Nanobody mutations against a biotin/lipoyl-binding carrier protein

The target is a biotin/lipoyl-binding carrier protein from Actinomycetes.

Target sequence: MPGRRGSPSQAPPHRHLTGGRTGGAPVAEEVRAEMVANVWKVVAAQGDTVDDGDVLVILESMKMEIPVVVETAGTVTELRVGEGDVVQEGDVIAVID

Starting nanobody, numbered sequentially along the chain: QVQLQESGGGSVQAGGSLKLSCAASGRTSKIILMGWFRQAPGQDREFVATIYSKGIANYADSVKGRFTISRDNAKNTGYLQMNSLKPEDTAVYYCAALVYDSGSNPGLYWYWGQGTQVTVSS

Here is the predicted structure of the unmutated complex.
Amino acid sequence: MPGRRGSPSQAPPHRHLTGGRTGGAPVAEEVRAEMVANVWKVVAAQGDTVDDGDVLVILESMKMEIPVVVETAGTVTELRVGEGDVVQEGDVIAVID
Amino acid sequence: QVQLQESGGGSVQAGGSLKLSCAASGRTSKIILMGWFRQAPGQDREFVATIYSKGIANYADSVKGRFTISRDNAKNTGYLQMNSLKPEDTAVYYCAALVYDSGSNPGLYWYWGQGTQVTVSS
């Protein structure tokens, strides 16, 4: 498990993360937190061109590092979090257009 | 799918060094994170170190300053340099990789190696 911050006792889980798409409308995509977490590292910057699989931020929750990746290529038009922030489930982390 | 093959395990006296390698093969185009975990007899599997493709690394407190994780992205291979080894480092060491898969079920998937034994005697 990446990002150990205490007493981890488990192998990393097999994780399936989706990009949270809701439809095909030509609107900016909102990348959202899937659980409460701390923002450990901000990897991308506003204005960056990103491809699918690129890391936007690395979150930390329950002693695990959780990379948040782009699933649709585009430009980071907004980055709504900074290192040390706490995010809640559903919070928008970044907007990709 | 991705296959991971560890190598470099073995026996060494306390204070010695070993370097583990983990070669990834298969659908390896987007390996986000490579890491090492270990399990001693009768204990839970324990995080050792991880490294992202851009070089951000994290370490368990018990190994900081003694172990160094690295990766060669061109070879899809990760390494763990283990210095100043102690008997407490004796364990089976597992390589792990977090891979982004853009196929029919897009997402992040963990893959595990079979493990390599490291034994540190006093």
């Amino acid at each position: 498990m990446p990002g150990r911050r205490g007493s981890p006792s488990q192998a990393p889980p097999h994780r399936h993360l989706t990009g949270g798409r809701t439809g095909g409308a030509p609107v900016a995509e909102e990348v959202r937190a899937e659980m409460v977490a701390n923002v450990w590292k901000v990897v991308a910057a506003q204005g960056d061109t990103v491809d699918d699989g690129d890391v936007l931020v690395i979150l930390e929750s329950m002693k695990m590092e959780i990379p948040v990746v782009v699933e649709t290529a585009g430009t980071v038009t907004e980055l709504r979090v900074g290192e040390g922030d706490v995010v809640q489930e559903g919070d928008v982390i970044a907007v990709i257009d | 799918q991705v296959q991971l093959q560890e190598s470099g395990g073995g026996s060494v006296q306390a204070g010695g060094s070993l370097k583990l390698s983990c070669a990834a093969s298969g659908r390896t185009s987007k390996i986000i994170l490579m890491g090492w975990f270990r399990q001693a007899p009768g204990q839970d599997r324990e995080f050792v170190a991880t490294i992202y493709s851009k070089g951000i690394a994290n370490y368990a407190d018990s190994v900081k300053g003694r172990f160094t994780i690295s990766r060669d992205n061109a070879k899809n291979t990760g390494y763990l340099q283990m210095n100043s080894l102690k008997p407490e480092d004796t364990a089976v060491y597992y390589c792990a990789a977090l891979v982004y898969d853009s196929g029919s079920n897009p997402g992040l998937y963990w893959y595990w190696g079979q493990g390599t034994q490291v034994t540190v005697s006093s």

All structures here are modeled, so every effect on binding is a prediction rather than a measurement.

The first candidate combines N58Q and Y100F. The binder's N58, in CDR2, rests against target W40 and hydrogen-bonds to E65, while its Y100, in CDR3, lies against target D52, G53 and V69. Following these mutations, the target is predicted to be bound less well than by the starting design, which remains the reference. No reliable pose emerges. A longer amide may misplace the bond to E65, or the tyrosine hydroxyl may be missed.

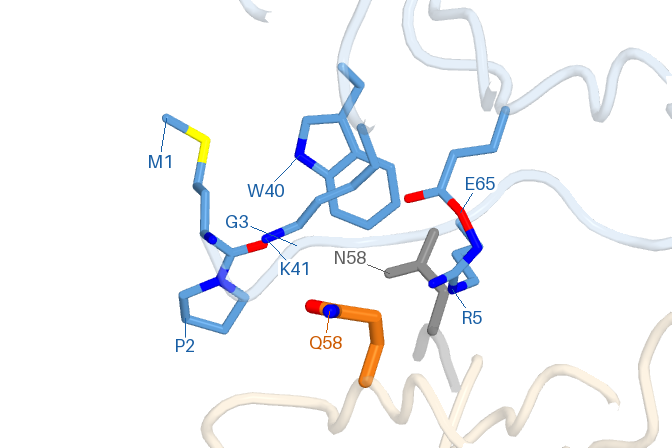
N58Q near target W40, K41 and E65, with the old side chain gray, the new one orange and target residues blue. In every panel, a dashed line is a polar contact in that particular model; some don't hold up in repeat predictions, and the text doesn't count them.

A57D changes a CDR2 alanine that only grazes target W40. The binder bearing it is expected to engage the target more tightly, and becomes the reference. The aspartate also just grazes W40, but the pose shifts: binder I56 gains target I58, binder Y100 gains target L17, and framework F47 loses target R4. The benefit is probably indirect, through how the loop sits.

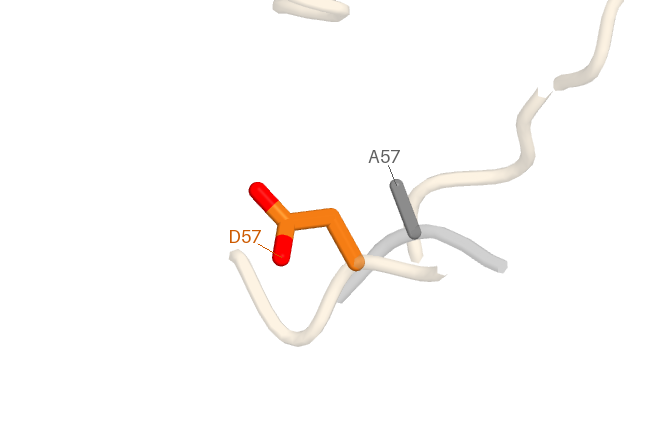
A57D, with no target residue close enough to draw.

P106I replaces a CDR3 proline that brushes target H16 and L17. According to the model, it leaves binding about the same, and the reference stays. The pose shifts and isoleucine brushes target H16 and R21, apparently trading one marginal contact for another.

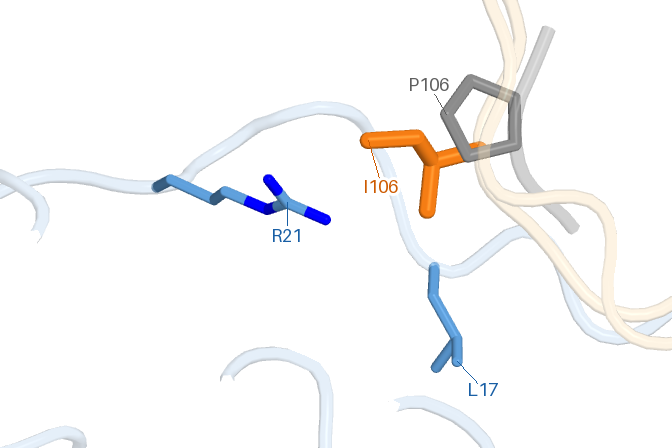
P106I beside target L17 and R21.

L108F and Y109S alter CDR3, where the leucine lightly touches target H14, R15, L17 and P67, and the tyrosine leans on H14. Predicted affinity is greatly reduced, so the pair is dropped. The model cannot place this binder confidently. Added bulk at 108 or the lost ring at 109 could be responsible.

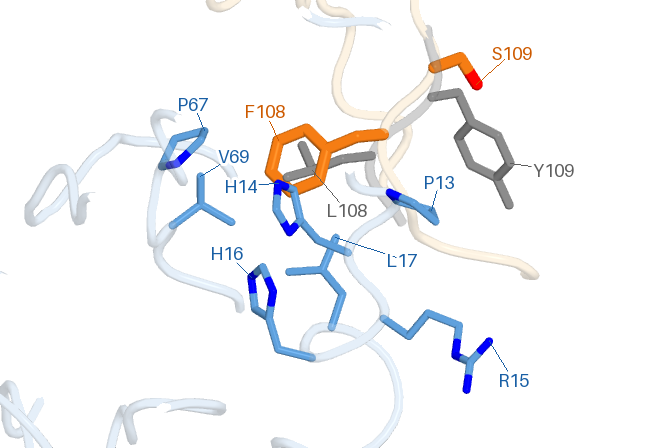
L108F and Y109S near target H14, R15, L17 and P67.

Y52R comes with L108M. The binder's Y52, in CDR2, lies against target I58 and P67 and hydrogen-bonds to E65; its L108 makes only the light contacts just described. The pair is predicted to be highly detrimental and is discarded. No dependable pose results. Arginine could pair with a glutamate, but may replace a ring poorly on a hydrophobic surface, though L108M could also contribute.

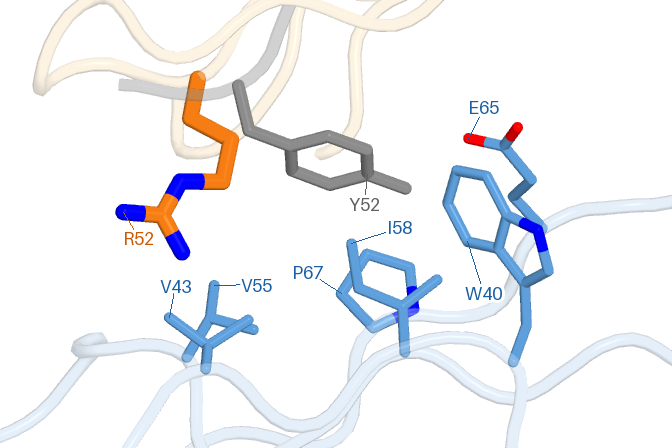
Y52R near target I58, E65 and P67.

K54R and Y59L both fall in CDR2, where the lysine skims target V43 and the tyrosine has no steady contact. Put simply, they make the modeled binder stick less tightly, and neither is kept. In a shifted pose, R54 settles against target V43 and binder N58 against target E65, while binder Y100 loses target L17 and L59 still makes no lasting contact. Added contacts need not mean a better design.

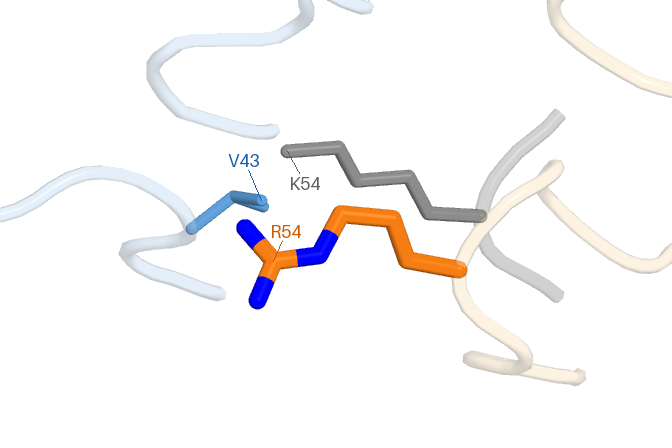
K54R beside target V43.

D57P replaces the CDR2 aspartate that grazes target W40. Following this mutation, the target is predicted to be bound far less well, so aspartate stays. The pose becomes uncertain. Proline restricts the backbone and removes its amide hydrogen, which may distort the stretch between binder I56 and N58.

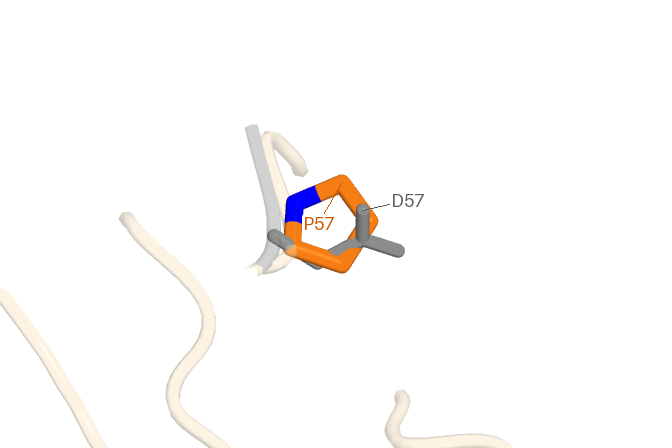
D57P laid onto the earlier design's pose, with no target residue close enough to draw.

T50I and Y52L change CDR2 residues facing target E65: the threonine barely reaches it, while the tyrosine bonds to it and covers target I58 and P67. This binder is expected to engage the target much less tightly and is set aside. It has no trustworthy pose. Both mutations remove a hydroxyl, plausibly leaving the glutamate short of polar partners.

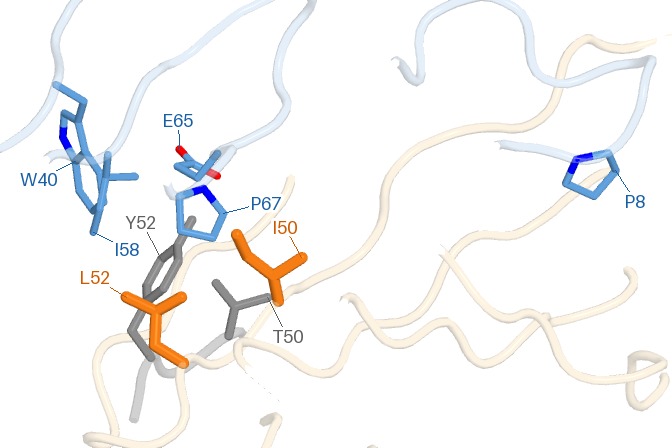
T50I and Y52L near target W40, I58, E65 and P67.

L33V changes a CDR1 leucine without steady target contact, and G107H a CDR3 glycine that brushes target L17. According to the model, the pair increases binding, and this candidate becomes the reference. The pose shifts, yet V33 makes no steady contact and H107 only brushes L17. The contacts explain neither the gain nor which mutation supplies it.

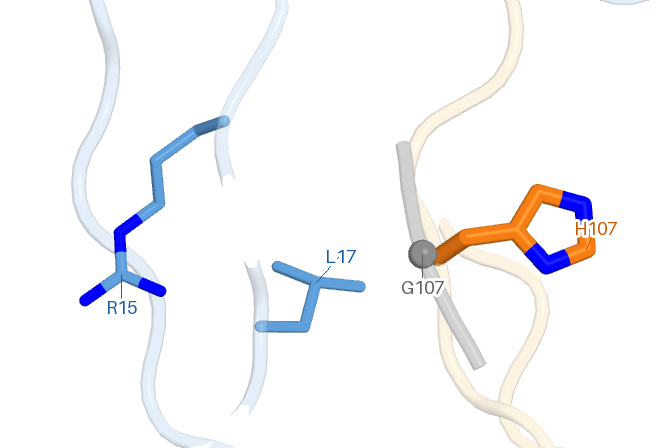
G107H near target R15 and L17.

T50L replaces the CDR2 threonine, which in this reference hydrogen-bonds to target E65. Predicted affinity is reduced, and threonine is retained. The pose shifts and leucine hardly touches E65. Because this mutation comes alone, it suggests that a small polar side chain suits the carboxylate better than a larger hydrocarbon.

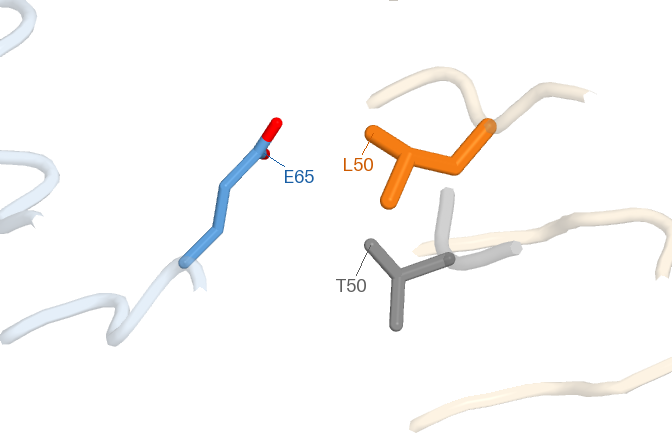
T50L beside target E65.

T50A changes the same partner of target E65, together with P106R at the CDR3 proline skimming target L17. The pair is predicted to be strongly detrimental and is not carried forward. No convincing pose is found. Alanine cannot supply the side-chain hydrogen bond, though the arginine may share the blame.

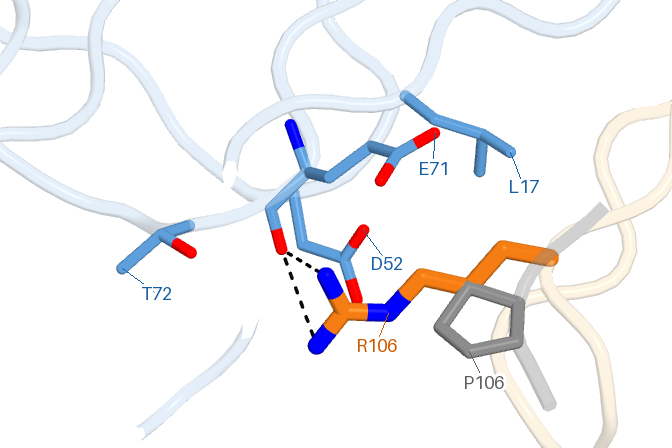
P106R near target L17, D52, E71 and T72.

I32Y replaces a CDR1 isoleucine now in light contact with target G53 and V55. In short, it makes the modeled binder stick far less tightly, and the reference holds. With no reliable pose, one can only infer that the larger ring lacks room.

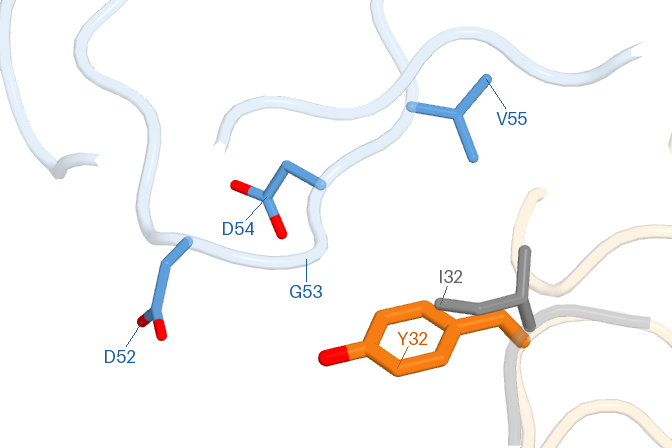
I32Y laid onto the earlier design's pose, near target D52, G53, D54 and V55.

Y100T and Y109R remove CDR3 tyrosines. Binder Y100 lies against target L17, D52, G53 and V69 and now hydrogen-bonds to D52; binder Y109 no longer has a steady contact. Following these mutations, the target is predicted to be bound far more weakly, so both tyrosines stay. The model settles on no clear pose. Threonine is probably too short to cover the same surface, although its effect cannot be separated from the arginine's.

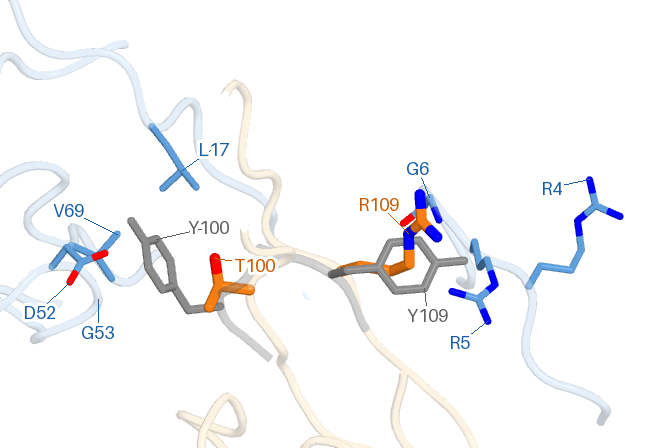
Y100T and Y109R laid onto the earlier design's pose, near target L17, D52, G53 and V69.

D101I and S104P change CDR3 residues with no steady target contact. The binder bearing them is expected to engage the target more tightly, and becomes the reference. Neither new residue makes steady contact either. Proline might stiffen the loop, or losing a negative charge might help near the target's acidic residues, but the contacts offer no explanation.

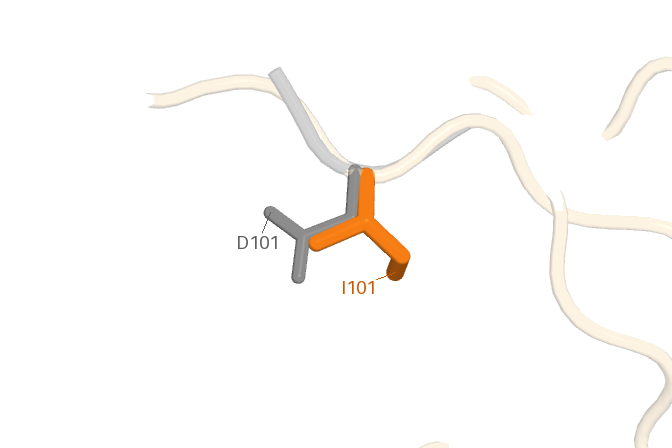
D101I, with no target residue close enough to draw.

I56V shortens a CDR2 residue nestled against target W40, K41 and I58, while L98F enlarges a CDR3 residue resting on target P67. According to the model, the pair decreases binding, and it is dropped. V56 keeps the same partners and F98 adds target P12. Binder F37, Y52 and N58 gain contacts with target A11, E65 and the P8 backbone, respectively, but binder Y100 loses target V69. That loss, or a looser fit of valine, may outweigh the additions.

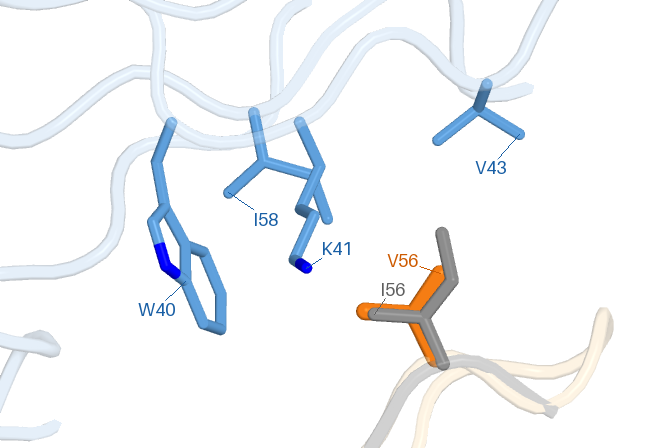
I56V near target W40, K41, V43 and I58, with the old binder laid onto the new pose.

T50S and I56E alter the CDR2 threonine bonded to target E65 and the isoleucine against target W40, K41 and I58. Predicted affinity is sharply reduced, and the reference stands. No pose is well supported. Serine keeps a hydroxyl, so a charge on the largely hydrophobic patch is the likelier culprit, although neither mutation is tried alone.

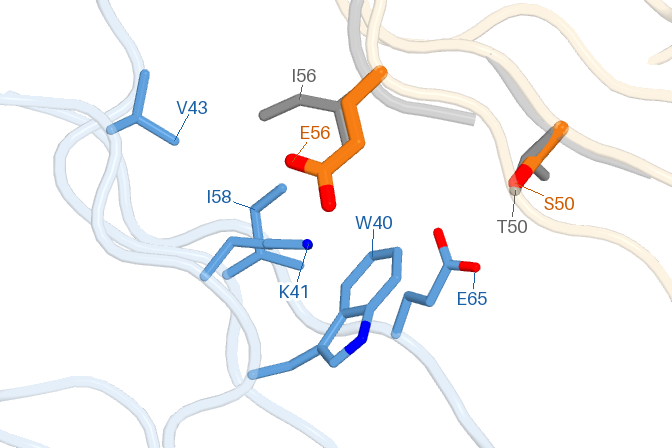
T50S and I56E laid onto the earlier design's pose, near target W40, K41, I58 and E65.

The best design carries L33V, A57D, D101I, S104P and G107H. It is predicted to bind far better than the start, with moderate confidence in its modeled interface.

Final sequence: QVQLQESGGGSVQAGGSLKLSCAASGRTSKIIVMGWFRQAPGQDREFVATIYSKGIDNYADSVKGRFTISRDNAKNTGYLQMNSLKPEDTAVYYCAALVYISGPNPHLYWYWGQGTQVTVSS

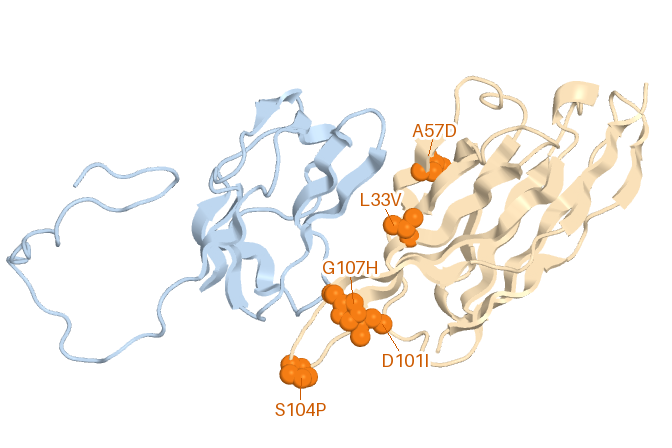
The final complex, with the target pale blue, the binder pale orange and side chains that differ from the start as orange spheres.

The predictions favor a binder that meets target E65 with hydrogen bonds from T50, Y52 and N58, and covers the neighboring surface with well-fitted side chains: I56 on target W40, K41 and I58, the Y52 ring on target I58 and P67, and L98 on P67. At the target's loops, they favor tyrosine at binder position 100, spanning D52, G53 and V69 and bonding to D52, whose backbone also engages binder K30. They disfavor leucine at binder position 50, proline at 57 and tyrosine at 32. On the weaker evidence of paired mutations, they also disfavor charge at 56, replacing Y52 or Y100, and lengthening N58. The predicted gains come from positions with little or no direct contact, so the favored approach is to preserve these anchors and vary the loop residues around them.